A binder for the HicA family addiction module toxin from Nostocales faced a mixed surface: aliphatic side chains among charged and polar groups, on a chain ending in a strongly acidic tail. Covering such a surface means displacing water without leaving polar groups stranded. All structures and binding outcomes described here were computed predictions, not measurements.

Target sequence: MPKLPRITAKEAEKLLLDAGFIQIRSKGSHRVYRLAEIRVVIPFHPGKILHPKIIRQVIAAIQPAENDIINDDISSDDSDELTNE

Starting nanobody (VHH): QVQLVESGGALVQPGGSLRLSCAASGFAVRIAVMRWYRQAPGKEREWVAGILNKGGYTSYEDSVEGRFTISRDDARNTVYLQMNSLKPEDTAVYYCAALRISSGGRILHYWGQGTQVTVSS

Computed backbone of the complex, before any changes:
Amino acid sequence: MPKLPRITAKEAEKLLLDAGFIQIRSKGSHRVYRLAEIRVVIPFHPGKILHPKIIRQVIAAIQPAENDIINDDISSDDSDELTNE
Amino acid sequence: QVQLVESGGALVQPGGSLRLSCAASGFAVRIAVMRWYRQAPGKEREWVAGILNKGGYTSYEDSVEGRFTISRDDARNTVYLQMNSLKPEDTAVYYCAALRISSGGRILHYWGQGTQVTVSS
Repeated sequence: MPKLPRITAKEAEKLLLDAGFIQIRSKGSHRVYRLAEIRVVIPFHPGKILHPKIIRQVIAAIQPAENDIINDDISSDDSDELTNE
Repeated sequence: QVQLVESGGALVQPGGSLRLSCAASGFAVRIAVMRWYRQAPGKEREWVAGILNKGGYTSYEDSVEGRFTISRDDARNTVYLQMNSLKPEDTAVYYCAALRISSGGRILHYWGQGTQVTVSS
């Protein structure tokens, strides 16, 4: 299984904004980001690595299919490009 | 080895149109966050547009929305930026960028070398 990146709330925000999400609401320490019907909620605690469940939600929001990720890893191997065209 | 190669930059008159291309190799564009950025002389690089995956979720910086369209051709492994109603303030080097997460949990950012767009009378 792919490993989750260890990221803070600020790093997760940058990933979401760079993917086209906009911040639509804050409540307490939580910020809400939306792109179309996709919604992600991030608890903002400075310097802390996000809980793995939240990291997984952020990753799924910007790369929604793990099967597609597996295909990309296979296709990026230099040895495989010589035989498949 | 990952490579992004932009093309299509040119000198155009205000009101004109251009289509930029970004050919990717070493990964499939359909499973990465693909984006366009631009950098005008003396300014910081700014995000212009992004596209997530199949299903076509796209997003745009406010000043280009309605004029620029990002699209993706999975068969050619290429991302496009159609630019209409060009203005002098659109003058910049345009960069294609990709973000993916490796199987080892690393956040990987890839950039092309850029293509120059100049809008002037």

Numbering is sequential along each chain and follows no antibody scheme. Each variant was made from the baseline, the best binder up to that point.

## Variant 1: position 107

Leucine went in place of Ile107 in CDR3, whose contacts were unknown because the starting binder could not be placed reliably. The variant was expected to bind less avidly than the baseline. It also lacked a dependable pose, so contacts could not explain the loss. Ile107 stayed.

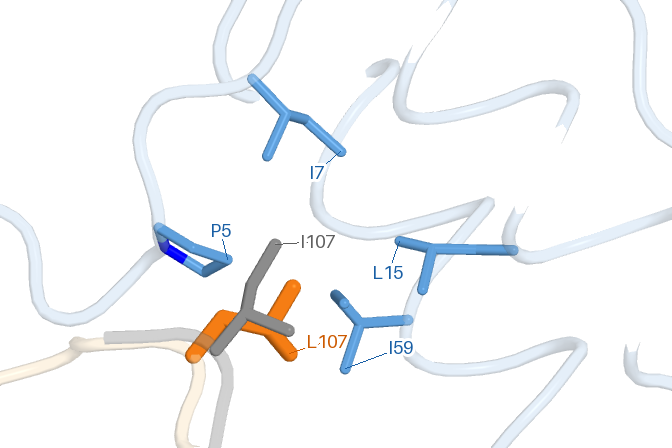
Leucine (orange) in place of Ile107 (gray), with target Pro5, Ile7, Leu15 and Ile59 in blue. In every panel, a dashed line is a polar contact in that particular model; the text goes by what most predictions agree on, which may be fewer bonds.

## Variant 2: position 57

Isoleucine went in place of Tyr57 in CDR2, whose contacts were likewise unknown. The substitution greatly strengthened the predicted association and was carried forward. A credible pose emerged, with Ile57 against target Leu35 and Ala36. A compact aliphatic side chain probably suited this nonpolar patch better than a large phenol.

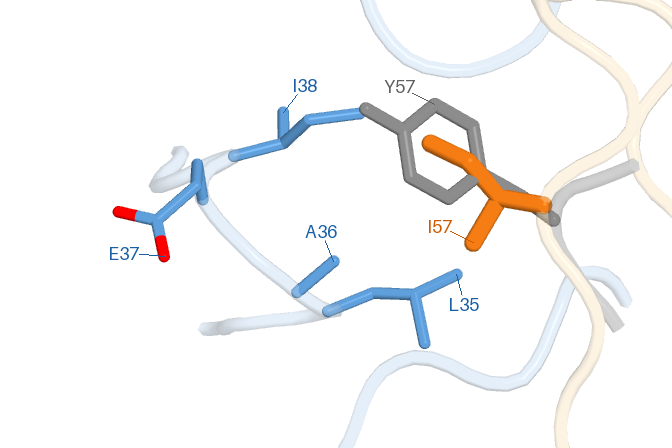
Isoleucine in place of Tyr57, with target Leu35, Ala36, Glu37 and Ile38.

## Variant 3: positions 101, 105 and 107

CDR3 received tyrosine in place of both Ile101 and Gly105, and threonine in place of Ile107. Ile101 had packed against target Pro5 and Ile59, with a backbone hydrogen bond to Gln63. Gly105 had grazed target Lys3, Leu4 and Pro5, while Ile107 rested on target Pro5 and Leu15.

The computed call was much weaker binding, and the baseline stood. No reliable pose remained. Crowding or lost hydrophobic contact was plausible, but no single substitution could be blamed.

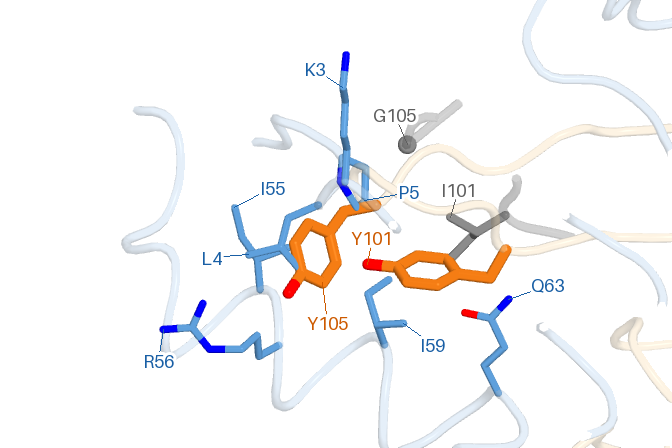
Tyrosines in place of Ile101 and Gly105, laid onto the earlier pose, with target Lys3, Pro5, Ile59 and Gln63.

## Variant 4: position 105

Phenylalanine alone went in place of Gly105, beside target Lys3, Leu4 and Pro5. The variant was predicted to bind far less strongly and was dropped. It could not be placed with confidence, suggesting that the loop lacked room for a ring or needed glycine's backbone freedom.

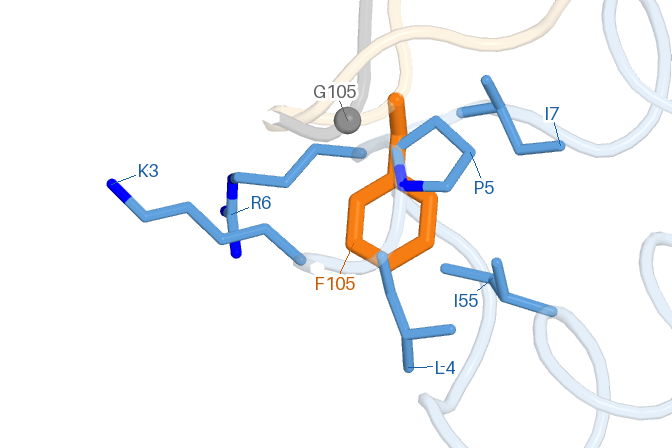
Phenylalanine in place of Gly105, laid onto the earlier pose, with target Lys3, Leu4 and Pro5.

## Variant 5: position 100

Tyrosine went in place of Arg100, a CDR3 residue salt-bridged to target Asp73. Modelled engagement intensified, and this variant became the baseline. The pose shifted: Tyr100 lay against target Ile70, and binder Lys54 lost a hydrogen bond to the backbone of target Ala60. Ring packing may have been worth more than an ion pair with the probably mobile tail.

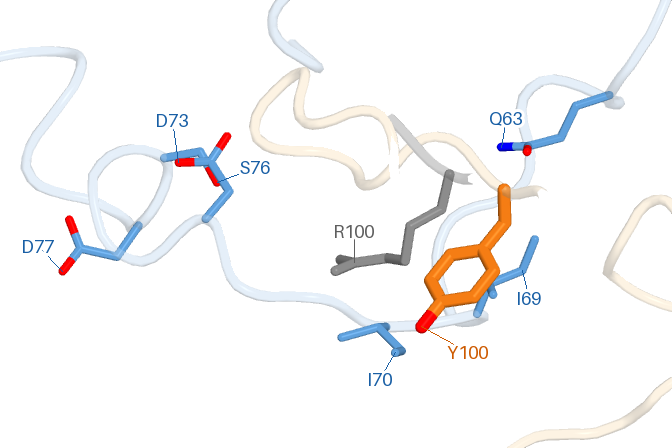
Tyrosine in place of Arg100, with target Gln63, Ile70 and Asp73.

## Variant 6: positions 53, 59 and 104

This variant had leucine in place of Asn53 and tyrosine in place of Ser59 in CDR2, with asparagine in place of Gly104 in CDR3. The old contacts were light: Asn53 with target Ile62, Gln63 and Pro64; Ser59 with target Ala19, Gly20 and Leu35; Gly104 with target Lys3 and Asp72.

Compared with the baseline, it showed a large loss of predicted affinity and was discarded. No trustworthy pose survived to show which of the larger side chains was responsible.

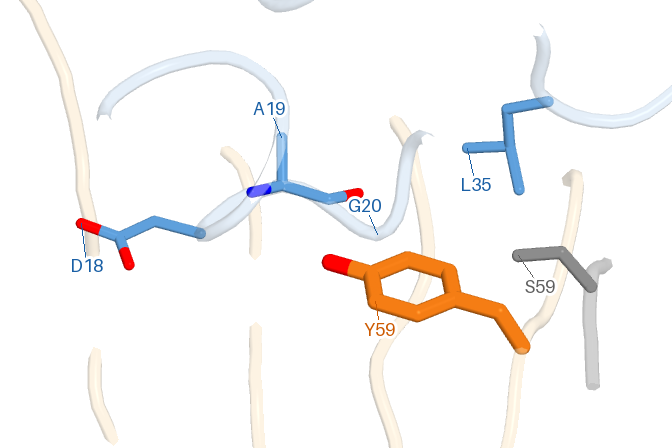
Tyrosine in place of Ser59, with target Asp18, Ala19, Gly20 and Leu35.

## Variant 7: position 53

Proline went in place of Asn53, which had brushed target Ile62, Gln63 and Pro64. This binder was expected to bind more avidly and became the baseline. Pro53 packed against target Gln63, and its ring may also have steadied CDR2 by restricting the backbone.

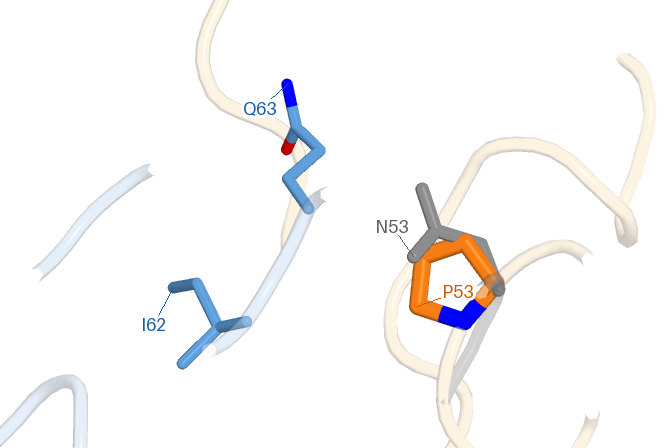
Proline in place of Asn53, with the old binder laid onto the new pose beside target Ile62 and Gln63.

## Variant 8: position 54

Leucine went in place of Lys54 in CDR2, which had lightly touched target Pro64 and Asp68. The substitution greatly weakened the predicted association, so lysine stayed. The pose became uncertain. Positive charge near the acidic tail may have mattered, although such faint contacts hardly explained the loss.

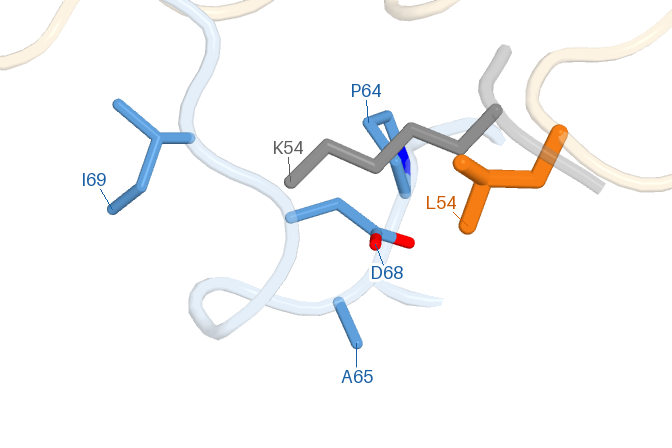
Leucine in place of Lys54, with target Pro64, Ala65, Asp68 and Ile69.

## Variant 9: position 100

Arginine returned in place of Tyr100, which by now rested on target Gln63. The computed call was much weaker binding, and tyrosine was retained. In a shifted pose, Arg100 formed a salt bridge with target Asp73 and a hydrogen bond with Ser76. Binder Ile31 and Ser103 also gained contacts with target Asp72 and Asp73, respectively. These tail contacts apparently counted for little, perhaps because ordering and desolvating an acidic segment is costly.

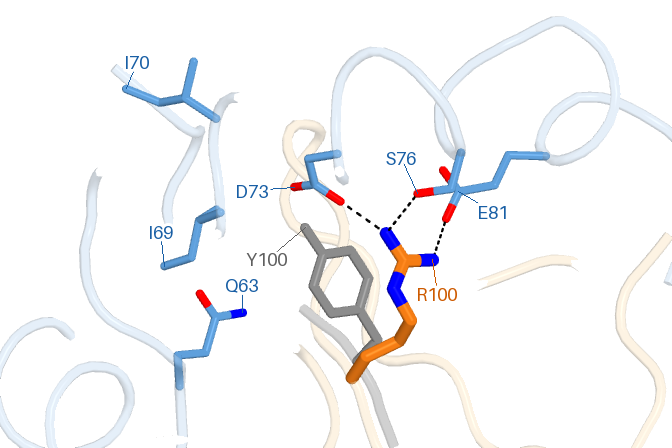
Arginine in place of Tyr100, with target Gln63, Asp73 and Ser76.

## Variant 10: positions 27, 106 and 107

Threonine went in place of Phe27 in CDR1, with lysine in place of Arg106 and phenylalanine in place of Ile107 in CDR3. Phe27 had lacked a steady partner, Arg106 had grazed target Asp80 and Glu81, and Ile107 had covered target Pro5 and Leu15.

The variant was modelled as binding far less strongly and was dropped. Thr27 brushed target Ile70, Lys106 held no contact, and Phe107 additionally reached target Ile7 and Ile59. However, the pose moved, and target Gln63 lost both its packing with binder Tyr100 and its hydrogen bond to binder Ile101. The larger ring might have displaced CDR3, but its effect was not isolated.

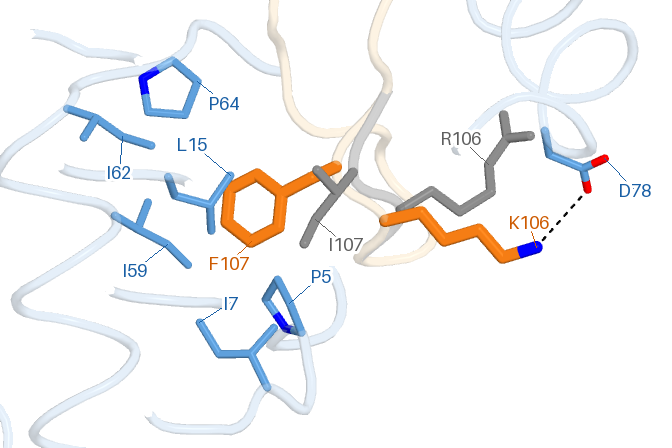
Phenylalanine in place of Ile107 and lysine in place of Arg106, with the old binder laid onto the new pose beside target Pro5, Ile7, Leu15 and Ile59.

## Variant 11: position 104

Glutamate went in place of Gly104, which had skimmed target Lys3. Predicted engagement persisted about unchanged, so glycine stayed. Glu104 still only skimmed that lysine, while a shifted pose brought binder Ile101 against target Ile62. The carboxylate probably remained largely in water.

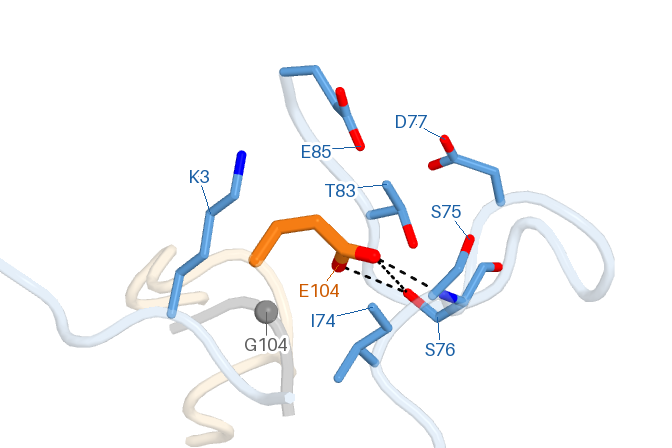
Glutamate in place of Gly104, with target Lys3, Ser75 and Asp77.

## Variant 12: position 30

Glutamine went in place of Arg30, a CDR1 residue without a steady target contact. The variant showed essentially no change in predicted affinity and was not adopted. Gln30 found no partner either. Binder Val2 and Tyr110 gained packing with target Leu82, apparently to little effect.

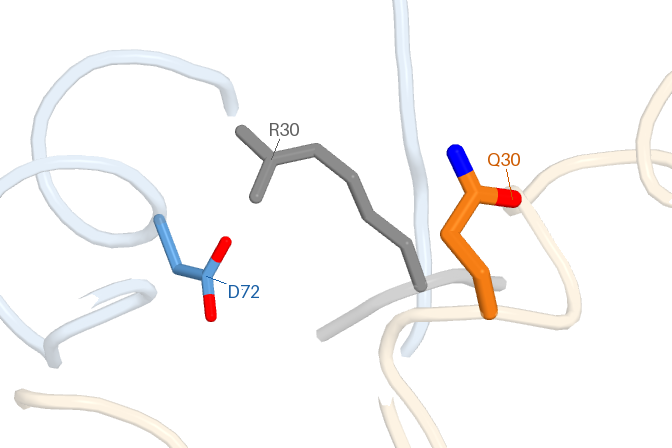
Glutamine in place of Arg30, with target Asp72.

## Variant 13: positions 35, 100 and 101

Glycine went in place of Arg35 in CDR1, glutamate in place of Tyr100, and leucine in place of Ile101. Arg35 had packed and formed a salt bridge with target Asp18. Tyr100 and Ile101 had both held target Gln63, with Ile101 also covering target Pro5 and Ile59.

This binder was expected to bind far less avidly and was set aside. It had no dependable pose. Several central contacts were probably disturbed together, and their contributions could not be separated.

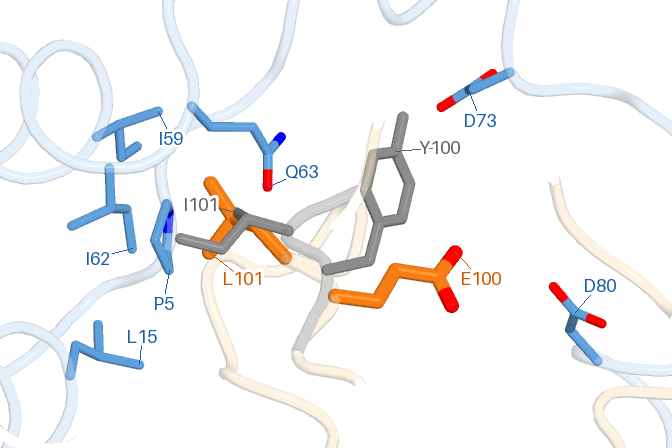
Leucine in place of Ile101 and glutamate in place of Tyr100, laid onto the earlier pose, with target Pro5, Ile59 and Gln63.

## Variant 14: position 59

Tyrosine alone went in place of Ser59, which had lightly met target Ala19, Gly20 and Leu35. The substitution greatly weakened the modelled association, so serine stayed. Tyr59 packed against those residues and hydrogen-bonded to the backbone of target Ala19, but the pose shifted. Target Asp18 lost its salt bridge with binder Arg35 and its hydrogen bonds with binder Tyr37 and Trp47. Arg35 bonded to the Asp18 backbone instead, and Ile101 gained packing with target Gln63. Accommodating the ring seemed to cost a more valuable polar network.

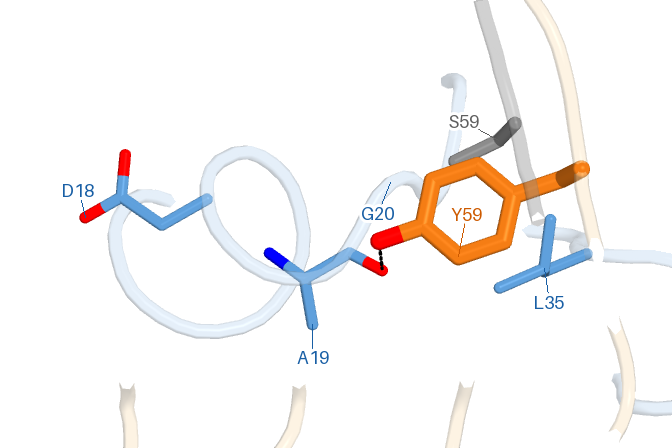
Tyrosine in place of Ser59, with target Asp18, Ala19, Gly20 and Leu35.

## Variant 15: position 110

Histidine went in place of Tyr110 in CDR3, which had grazed target Asp80. The computed call was weaker binding, and the baseline stood. His110 held no steady contact, and binder Tyr100 slipped off target Gln63 as the pose moved. Tyr110 may have supported the loop's shape.

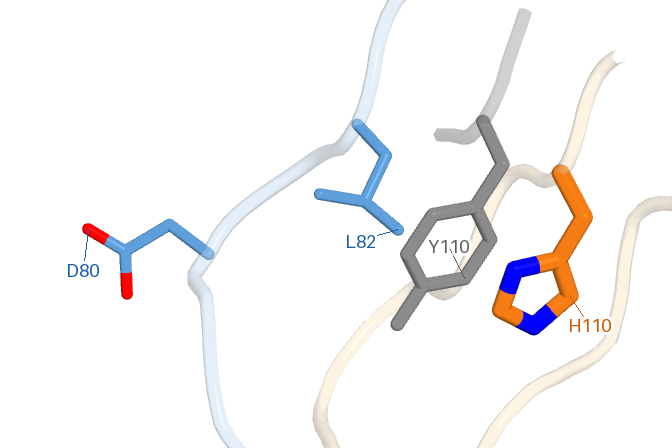
Histidine in place of Tyr110, with target Asp80 and Leu82.

## Variant 16: positions 102, 106 and 109

CDR3 received threonine in place of Ser102, leucine in place of Arg106, and aspartate in place of His109. The old contacts were faint: Ser102 with target Lys3, Arg106 with target Asp80 and Glu81, and His109 with target Asp18.

The variant was predicted to bind more strongly, and all three substitutions were kept. In the shifted pose, Thr102 still brushed target Lys3, Leu106 had no steady partner, and Asp109 sat near the like charge of target Asp18. These contacts did not explain the gain.

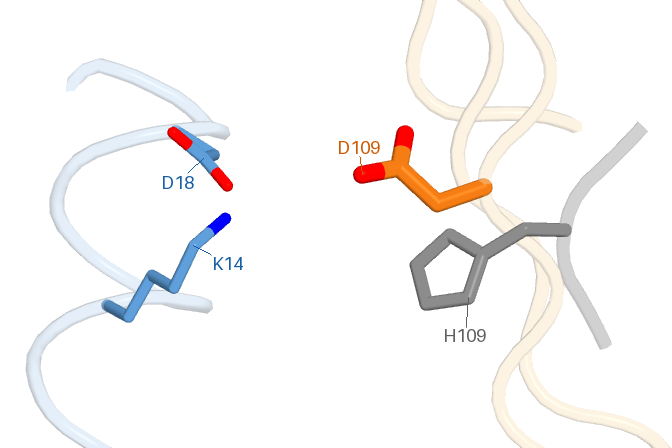
Aspartate in place of His109, with target Lys14 and Asp18.

## What the predictions favored

Variant 16 was the best overall, with a confidently modelled interface and far stronger predicted binding than the start. It carried Pro53, Ile57, Tyr100, Thr102, Leu106 and Asp109.

Final sequence: QVQLVESGGALVQPGGSLRLSCAASGFAVRIAVMRWYRQAPGKEREWVAGILPKGGITSYEDSVEGRFTISRDDARNTVYLQMNSLKPEDTAVYYCAALYITSGGLILDYWGQGTQVTVSS

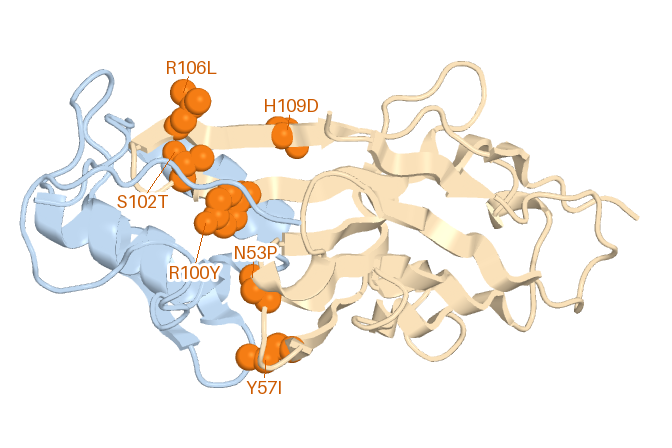
The final complex, with the target pale blue, the binder pale orange, and side chains that differ from the start as orange spheres.

The predictions favored aliphatic side chains on the target's nonpolar patches. Binder Leu52 and Ile57 met target Leu35, and binder Val33 met target Ala19 and Ile62. In CDR3, Leu99, Ile101 and Ile107 together covered target Pro5, Leu15 and Ile59. Near target Gln63, proline was preferred at binder position 53 and tyrosine at 100.

Polar contacts appeared to set the alignment. Binder Arg35 and the framework residues Tyr37 and Trp47 supplied positive charge and hydrogen bonds to target Asp18. The binder's backbone bonded to target Gln63 through Ile101, and to target Lys3 through Ser103 and Gly105.

The predictions disfavored aromatic bulk at binder positions 57, 59 and 105, leucine in place of Lys54 or Ile107, and histidine in place of Tyr110. They also argued against reaching for the acidic tail with Arg100, or adding contacts at the expense of those holding target Asp18 and Gln63.